# Fitting a Minibinder to Ribosomal Protein bL33c

A protein surface built from β-strands poses a mixed chemical problem. Its exposed backbone needs hydrogen-bond partners, its nonpolar side chains need cover, and its charged groups give up water only at a cost. The target here, large ribosomal subunit protein bL33c, presented such a surface to a 79-residue minibinder. All structures and outcomes below were computed from models of the interface rather than measured.

Target sequence: MAKGKDVRVTIILECTSCVRNDIKKEAAGISRYITQKNRHNTPSRLELRKFCPYCYKHTIHGEIKK

Starting binder: GFSPAEILRLVARLKRRTPQTIRERLGEDIRFRVEVSPDEYEDDPDGPNFDFFVEPEAYMDEIADIIEEVVAEVLAEAQ

Backbone model:
């Protein structure tokens, strides 16, 4: 029987626009969200559009490794 | 699965407990927002996912560990 901890993992999503510095920003900073995903449903790198307060718009936030 | 009303109660518990636990463990006050992940619609034995926007980025690994524990606790209590 699979354990819940092995399926549900905690990840960090980081704004790709902030990292690339390809948008003129009003404030310095990098937008990061902490979330969970189901490894069996989403085995590959997760990308979501999330609001970035430093870019003042919704940007792609991508899963990063520590 | 969880109904919309149940999800709202889970969010409220997360909003209350998360800063409390971080203050207890790290001695830090953080700014954060929590929302339900928009693409987690399947019934999942582990429950819904929640997205936490967190500032500042210091202690990010420790904060992620705390959030993982708080979410697991809140979901277990809802069952």
């Amino acid at each position: 029987m699979a354990k819940g901890k092995d399926v549900r993992v905690t990840i960090i999503l980081e704004c790709t626009s902030c990292v690339r510095n390809d948008i003129k920003k009003e404030a310095a900073g990098i937008s990061r969200y902490i979330t969970q995903k189901n490894r069996h449903n989403t085995p590959s790198r997760l990308e979501l559009r999330k609001f970035c307060p430093y870019c003042y718009k919704h940007t792609i936030h991508g899963e990063i490794k520590k | 699965g969880f109904s919309p009303a149940e999800i709202l109660r889970l969010v409220a518990r997360l909003k209350r407990r998360t800063p409390q636990t971080i203050r207890e463990r790290l001695g830090e006050d953080i700014r954060f927002r929590v929302e339900v992940s928009p693409d987690e619609y399947e019934d999942d034995p582990d429950g819904p996912n929640f997205d936490f926007f967190v500032e500042p980025e210091a202690y990010m690994d420790e904060i992620a560990d705390i959030i993982e524990e708080v979410v697991a606790e809140v979901l277990a209590e809802a069952q």

The starting binder met the target with its second strand, the loop preceding that strand, and its second helix. Each step made one or more changes to the binder and ranked the variant against the best design so far.

## Step 1: I7V

Binder I7, in the first helix, had no steady contact with the target. With I7V, the binder was predicted to grip about as well as the starting design, which was retained. Valine made no steady contact either, so trimming a methylene group here probably mattered little to the interface.

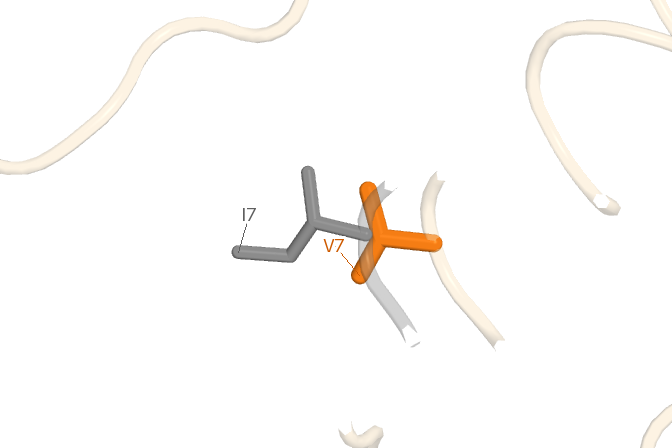
I7V is shown with the old side chain gray and the new one orange; target residues, blue in other close-ups, are too distant to appear. Here and below, any dashes link polar atoms that lie close in one sampled model; the description keeps to bonds found in a majority of the models.

## Step 2: F52D

Binder F52, in the second strand, paired its backbone with that of target I34. The modelled interaction of the F52D variant lost much of its strength, and the change was dropped. No reliable bound arrangement emerged. Aspartate favors strands far less than phenylalanine does and is costly to bury, so it may have disturbed the pairing or the fold.

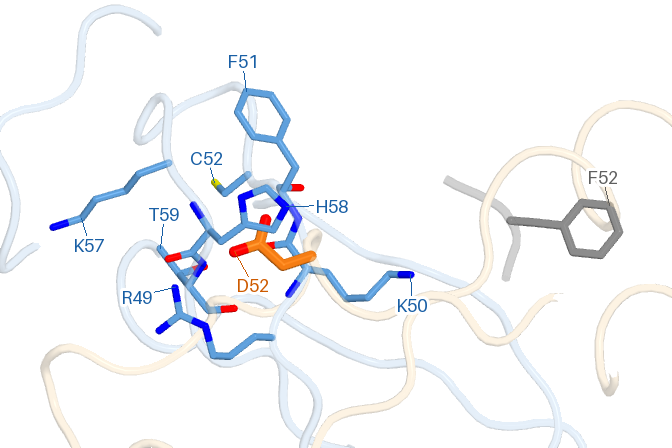
F52D is overlaid on the earlier design's pose, with target residues including R49, K50, F51 and H58.

## Step 3: F50I

Binder F50, in the same strand, made a backbone hydrogen bond to target T35. Relative to the starting design, F50I lowered the predicted affinity and was not kept. Isoleucine only grazed target I34 and T35, and binder P48 lost its backbone bond to target R8, although binder Y41 settled against target T42. The β-branched side chain may have repositioned the strand and adjoining loop.

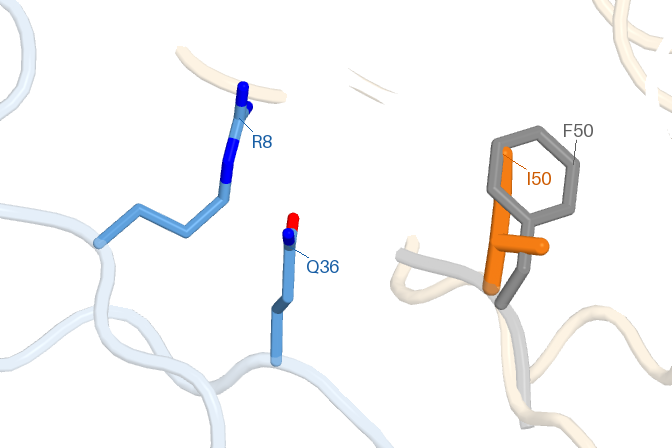
F50I is shown beside target R8 and Q36.

## Step 4: F52R

This change returned to binder F52, the backbone partner of target I34. The computed comparison placed F52R far below the starting design, which stayed in place. The variant could not be docked with confidence. Since charges of either sign fared badly, this position probably needed a nonpolar side chain.

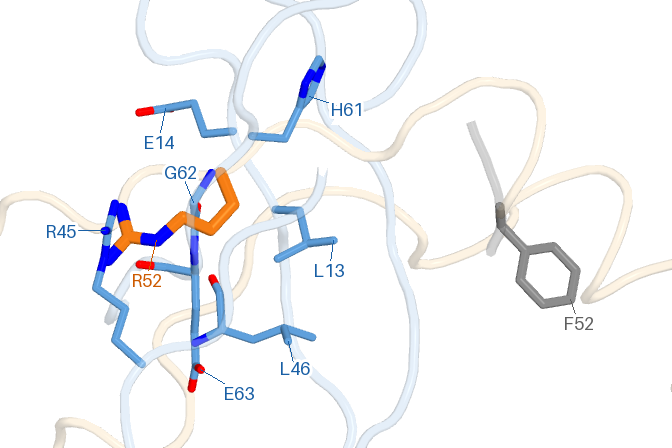
F52R is overlaid on the earlier design's pose, with target residues including L13, E14, R45 and L46.

## Step 5: F50E/E55M/I67M

Binder F50 and E55 hydrogen-bonded to target T35 and Y54, respectively, while binder I67, in the second helix, rested against target I34. With F50E/E55M/I67M, the binder was predicted to grip far worse, and the set was discarded. Its placement on the target was uncertain. Putting a charge at binder position 50 was a plausible cause, but no change was tested separately.

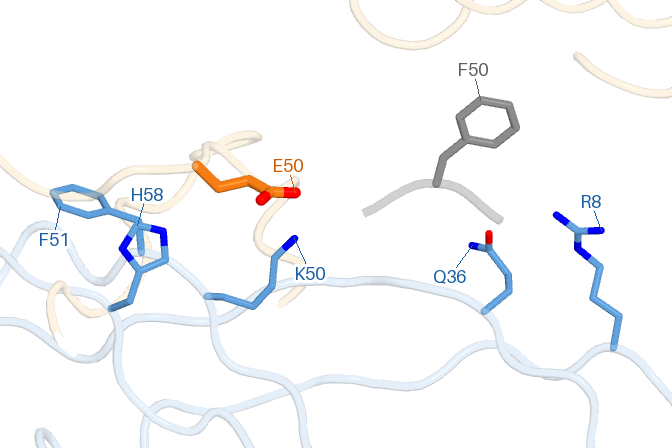
F50E is overlaid on the earlier design's pose, with target R8, Q36, K50, F51 and H58.

## Step 6: E24R

Binder E24, in the first helix, made no lasting target contact. The modelled interaction of the E24R variant gained greatly in strength, making it the best design so far. Arginine also stayed clear of the target. Elsewhere, binder D39 gained a hydrogen bond to target T35 and binder Y41 packed against target L46 and L48, while binder D51 lost its packing on target K50.

Direct contacts did not explain the gain. The charge reversal may have altered interactions within the binder and so helped to seat its loop.

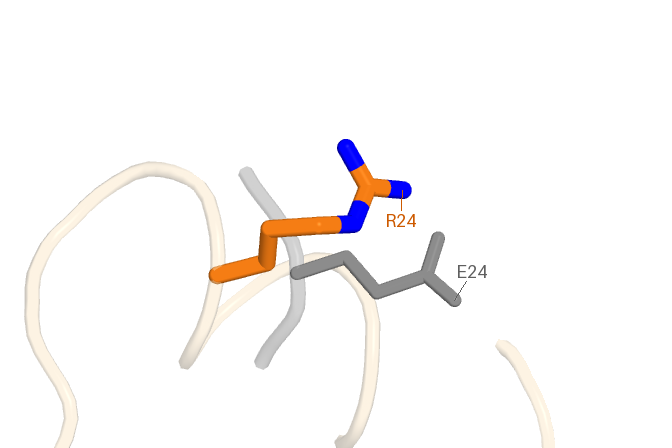
E24R is shown with no target residue near enough to draw.

## Step 7: Q20R

Binder Q20 lay one helical turn from the retained R24, without a steady target partner. Relative to the best design so far, Q20R left the predicted affinity about level and was not carried forward. Arginine found no partner either. Binder D39 gained a salt bridge to target K50, and binder D43 met target K37 and replaced binder E42 in bonding to the backbone of target N38, apparently with little net benefit.

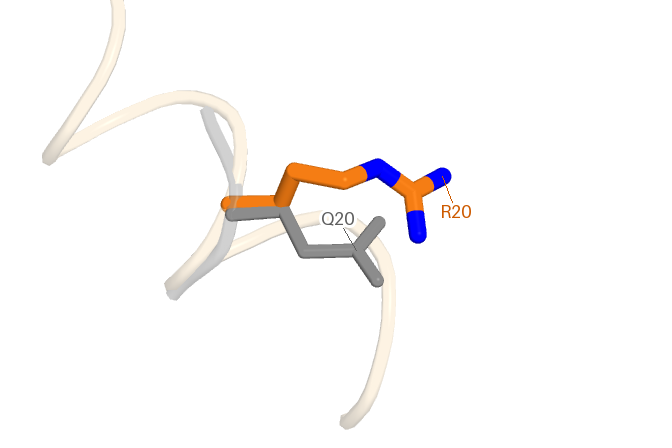
Q20R is shown without any target residue in range.

## Step 8: D39G/E68I/V71M

Binder loop residue D39 hydrogen-bonded to target T35. In the second helix, binder E68 lay against target T10, and binder V71 brushed target R8 and Q36. The prediction for D39G/E68I/V71M was far worse, so the E24R design remained.

The new helix residues both packed against target Q36, and isoleucine still touched target T10, but the binder shifted. Glycine made no steady contact, and binder Y41 left target L46 and L48. Losing that nonpolar patch may have outweighed the added packing.

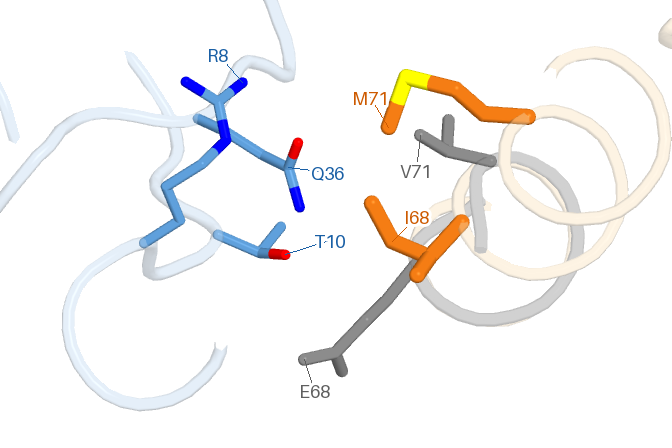
E68I and V71M are shown with target R8, T10 and Q36.

## Step 9: D61S

Binder D61, in the second helix, lay against target K66. With D61S, the binder was expected to grip less well, and aspartate was retained. Serine scarcely reached the lysine, and hydrogen bonds from binder D39 and E42 to target T35 and N38 disappeared. A short, neutral side chain probably offered less attraction to the positive lysine.

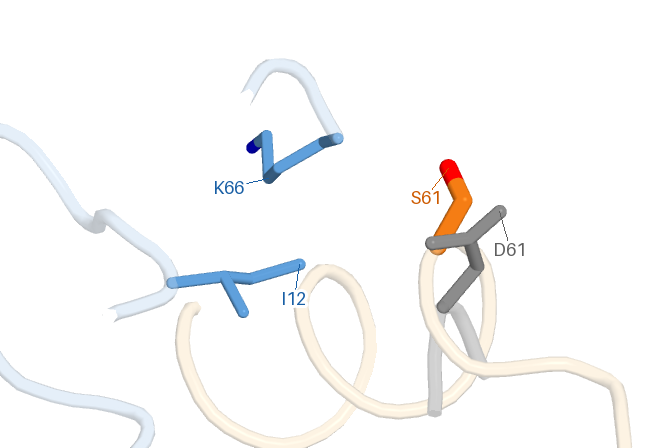
D61S is shown with target I12 and K66.

## Step 10: D39S/Y41D/N49D

In the binder loop, D39 bonded to target T35, Y41 engaged target T42, L46 and L48, and N49 hydrogen-bonded to target R8 and the backbone of target Q36. The modelled interaction of the D39S/Y41D/N49D variant was far weaker, and the set was rejected.

Serine had no steady partner, and binder D41 turned to target N41. Binder D49 formed a salt bridge with target R8 but gave up the bond to target Q36, while binder F50 lost its bond to target T35. The new polar contacts probably could not replace aromatic packing and backbone bonding.

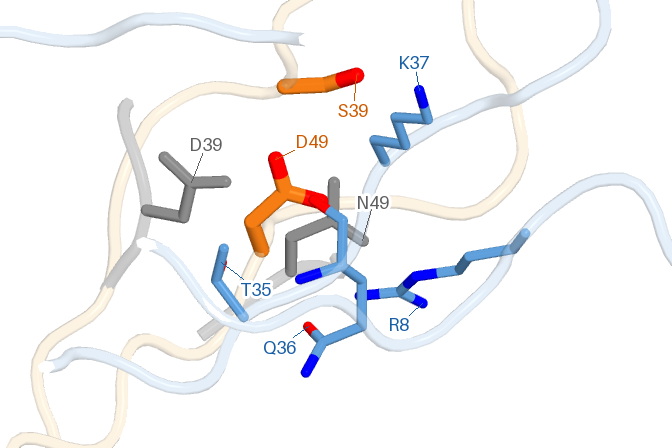
N49D and D39S are shown with target R8, T35, Q36 and K37.

## Step 11: G47I

Binder G47, in the loop, now only skimmed target R8. Relative to the best design so far, G47I raised the predicted affinity and was carried forward with E24R. Isoleucine packed against target R8, plausibly covering the nonpolar part of the arginine as glycine could not. Binder D39, Y41 and D43 also added contacts with target K50, T42 and K37, respectively, although binder D51 lost its bond to target T35 and binder D61 its packing on target K66.

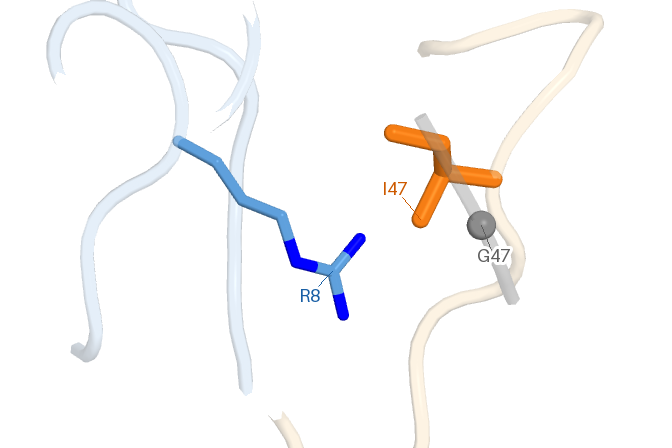
G47I is shown beside target R8.

## Step 12: L75Y

Binder L75, late in the second helix, made only glancing contact with target R8. In the computed comparison, L75Y was roughly equivalent to the best design so far and was not adopted. Tyrosine merely brushed target R8 and Q36, while binder D44 gained a salt bridge to target R8. The position was probably too peripheral for a larger ring to bury much surface.

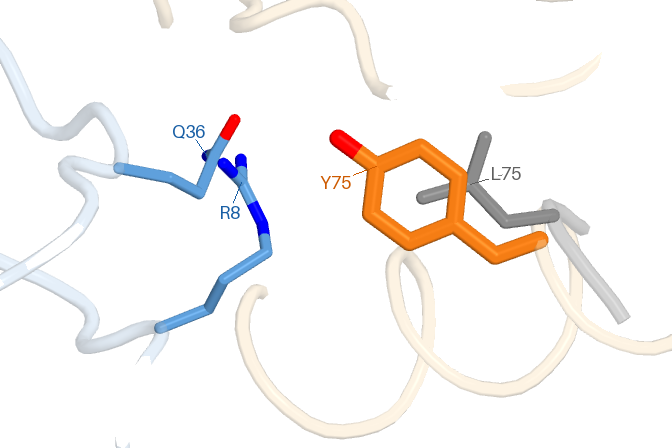
L75Y is shown with target R8 and Q36.

## Step 13: D43S/E55L/A64F

Binder D43 touched target K37 and hydrogen-bonded to target N38, N41 and T42. Binder E55 bonded to target Y54, and binder A64 sat against target I34. With D43S/E55L/A64F, the binder was predicted to grip worse, and the set was dropped.

Phenylalanine spread from the second helix across target T10, I11, I12, I34 and K66. However, serine held none of the aspartate's contacts, and leucine touched target Y54 without hydrogen bonding. The polar losses probably outweighed the broader packing.

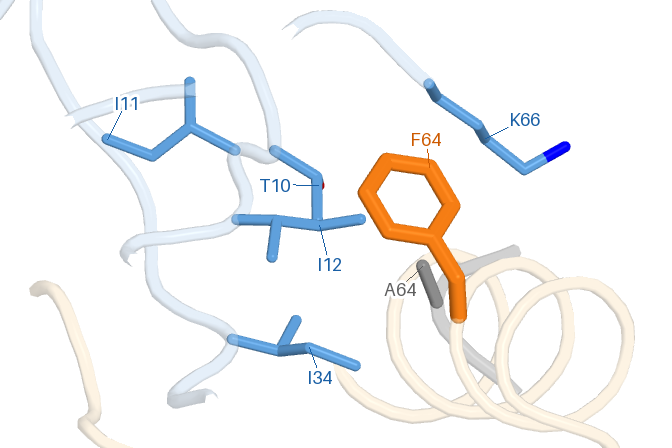
A64F is shown with target T10, I11, I12, I34 and K66.

## Step 14: D43Q/E55L/V71E

Binder D43 engaged target K37, N38, N41 and T42, binder E55 bonded to target Y54, and binder V71 grazed target R8 and Q36. The predicted interaction of the D43Q/E55L/V71E variant weakened sharply, leaving E24R/G47I in place. No dependable complex was obtained, so contacts could not explain the result. Glutamine may have been too long for the site that aspartate occupied.

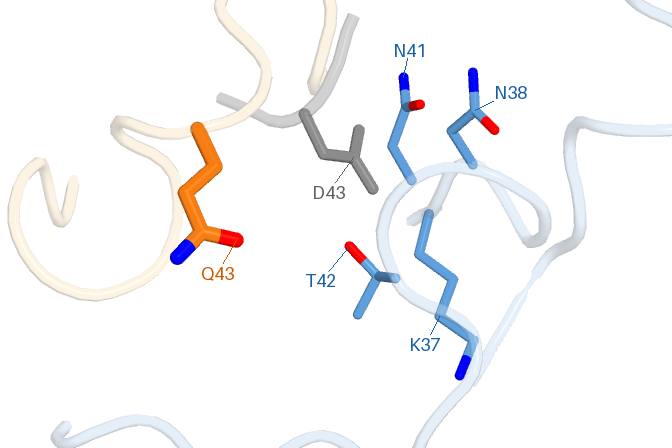
D43Q is overlaid on the earlier design's pose, with target K37, N38, N41 and T42.

## Step 15: P48D/E55K/E68D

Binder P48 made a backbone hydrogen bond to target R8, binder E55 bonded to target Y54, and binder E68 touched target T10. Relative to the best design so far, P48D/E55K/E68D greatly lowered the predicted affinity and was set aside.

Binder D48 formed a salt bridge with target R8 and paired with the backbone of target Q36, while binder D68 bonded to target T10 and Q36. Yet the lysine lay against target A28 instead of Y54, and binder Y41 left target T42. Removing the rigid proline may have reshaped the loop, though its effect was not isolated.

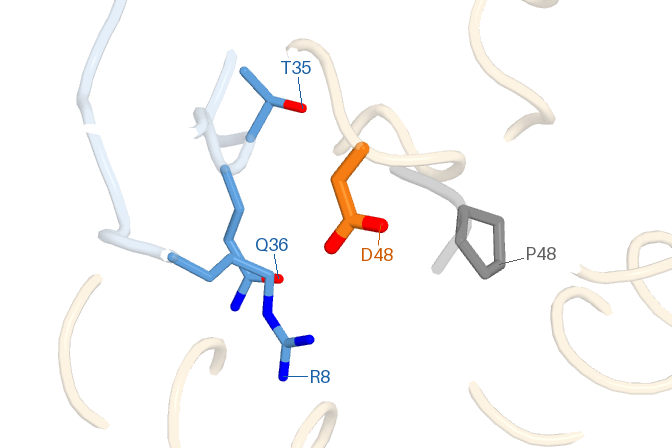
P48D is shown with target R8, T35 and Q36, with the old binder overlaid on the new pose.

## Step 16: N49Q/E55L/A64L

Binder N49 hydrogen-bonded to target R8 and Q36, binder E55 bonded to target Y54, and binder A64 touched target I34. The calculation ranked N49Q/E55L/A64L far below the best design so far, and none of the changes was kept.

Glutamine preserved only the bond to the backbone of target Q36, and binder L55 hardly reached target Y54. Binder L64 covered target I12, I34 and K66, but extra bulk again seemed unable to offset lost polar contacts.

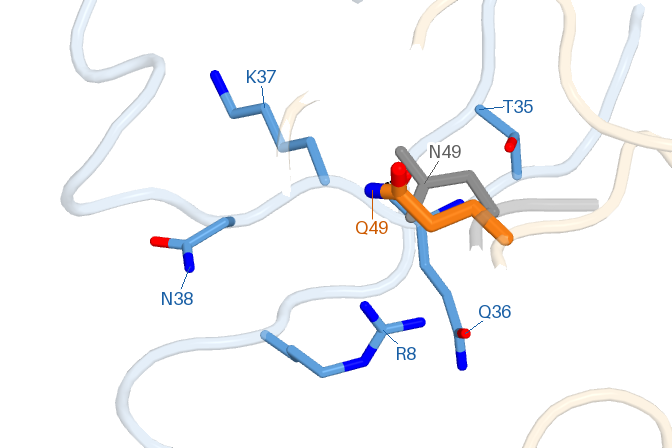
N49Q is shown with target R8, T35, Q36, K37 and N38.

## Step 17: Q20R/D39A/P56D

Binder D39 hydrogen-bonded to target T35 and formed a salt bridge with target K50. Binder Q20 and P56, the latter just beyond the second strand, had no steady target partners. With Q20R/D39A/P56D, the binder was predicted to grip better, and all three changes were kept.

Binder R20 stayed off the target, A39 grazed target T35, and D56 grazed target R32. Meanwhile, binder E40 took over the salt bridge to target K50, and binder D51 bonded to target T35. These neighbors apparently made the old aspartate dispensable, but no single change could be credited with the gain.

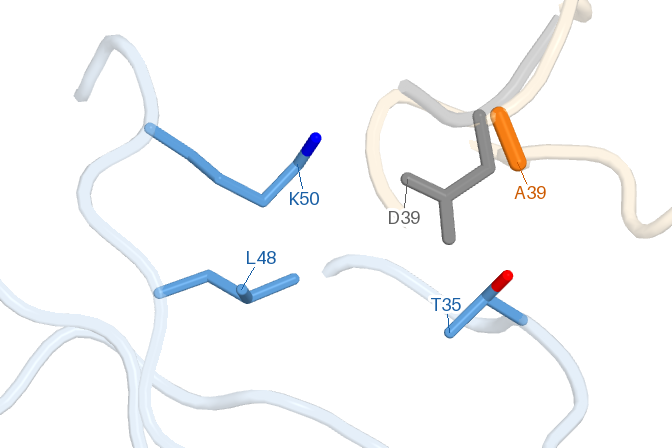
D39A is shown with target T35, L48 and K50.

## The resulting design and the needs of the site

The best design overall carried Q20R/E24R/D39A/G47I/P56D. It was predicted to bind far better than the starting design, and its interface was modelled with confidence.

Final binder: GFSPAEILRLVARLKRRTPRTIRRRLGEDIRFRVEVSPAEYEDDPDIPNFDFFVEDEAYMDEIADIIEEVVAEVLAEAQ

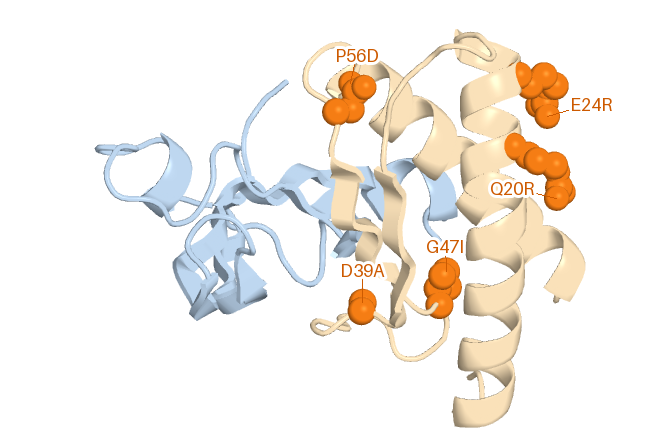
The final complex is shown with the target pale blue, the binder pale orange, and side chains that differ from the start as orange spheres.

The predictions favored a binder strand, F50 through V54, that hydrogen-bonded along target R32 to Q36. Phenylalanine was preferred at binder positions 50 and 52, while binder F53 covered target Y33 and P53. Target I34 was the nonpolar center, surrounded by binder F52, V54, M60, A64 and I67.

In the binder loop, the favored arrangement placed aromatic Y41 against target L46 and L48, nonpolar I47 against target R8, and the short polar side chains of D43 and N49 near the target backbone. Acidic binder residues met the target's lysines, with E40 and D51 at target K50 and D61 and D65 at target K66, while binder E55 bonded to target Y54. Away from the interface, arginine was favored over glutamate at binder position 24.

The predictions argued against a charge at binder position 52, isoleucine at 50 and serine at 61. Every combination that replaced binder Y41, D43, N49 or E55 also ranked lower, although none of these positions was tested alone. Overall, the models favored added packing when the loop's main contacts and the strand pairing were preserved.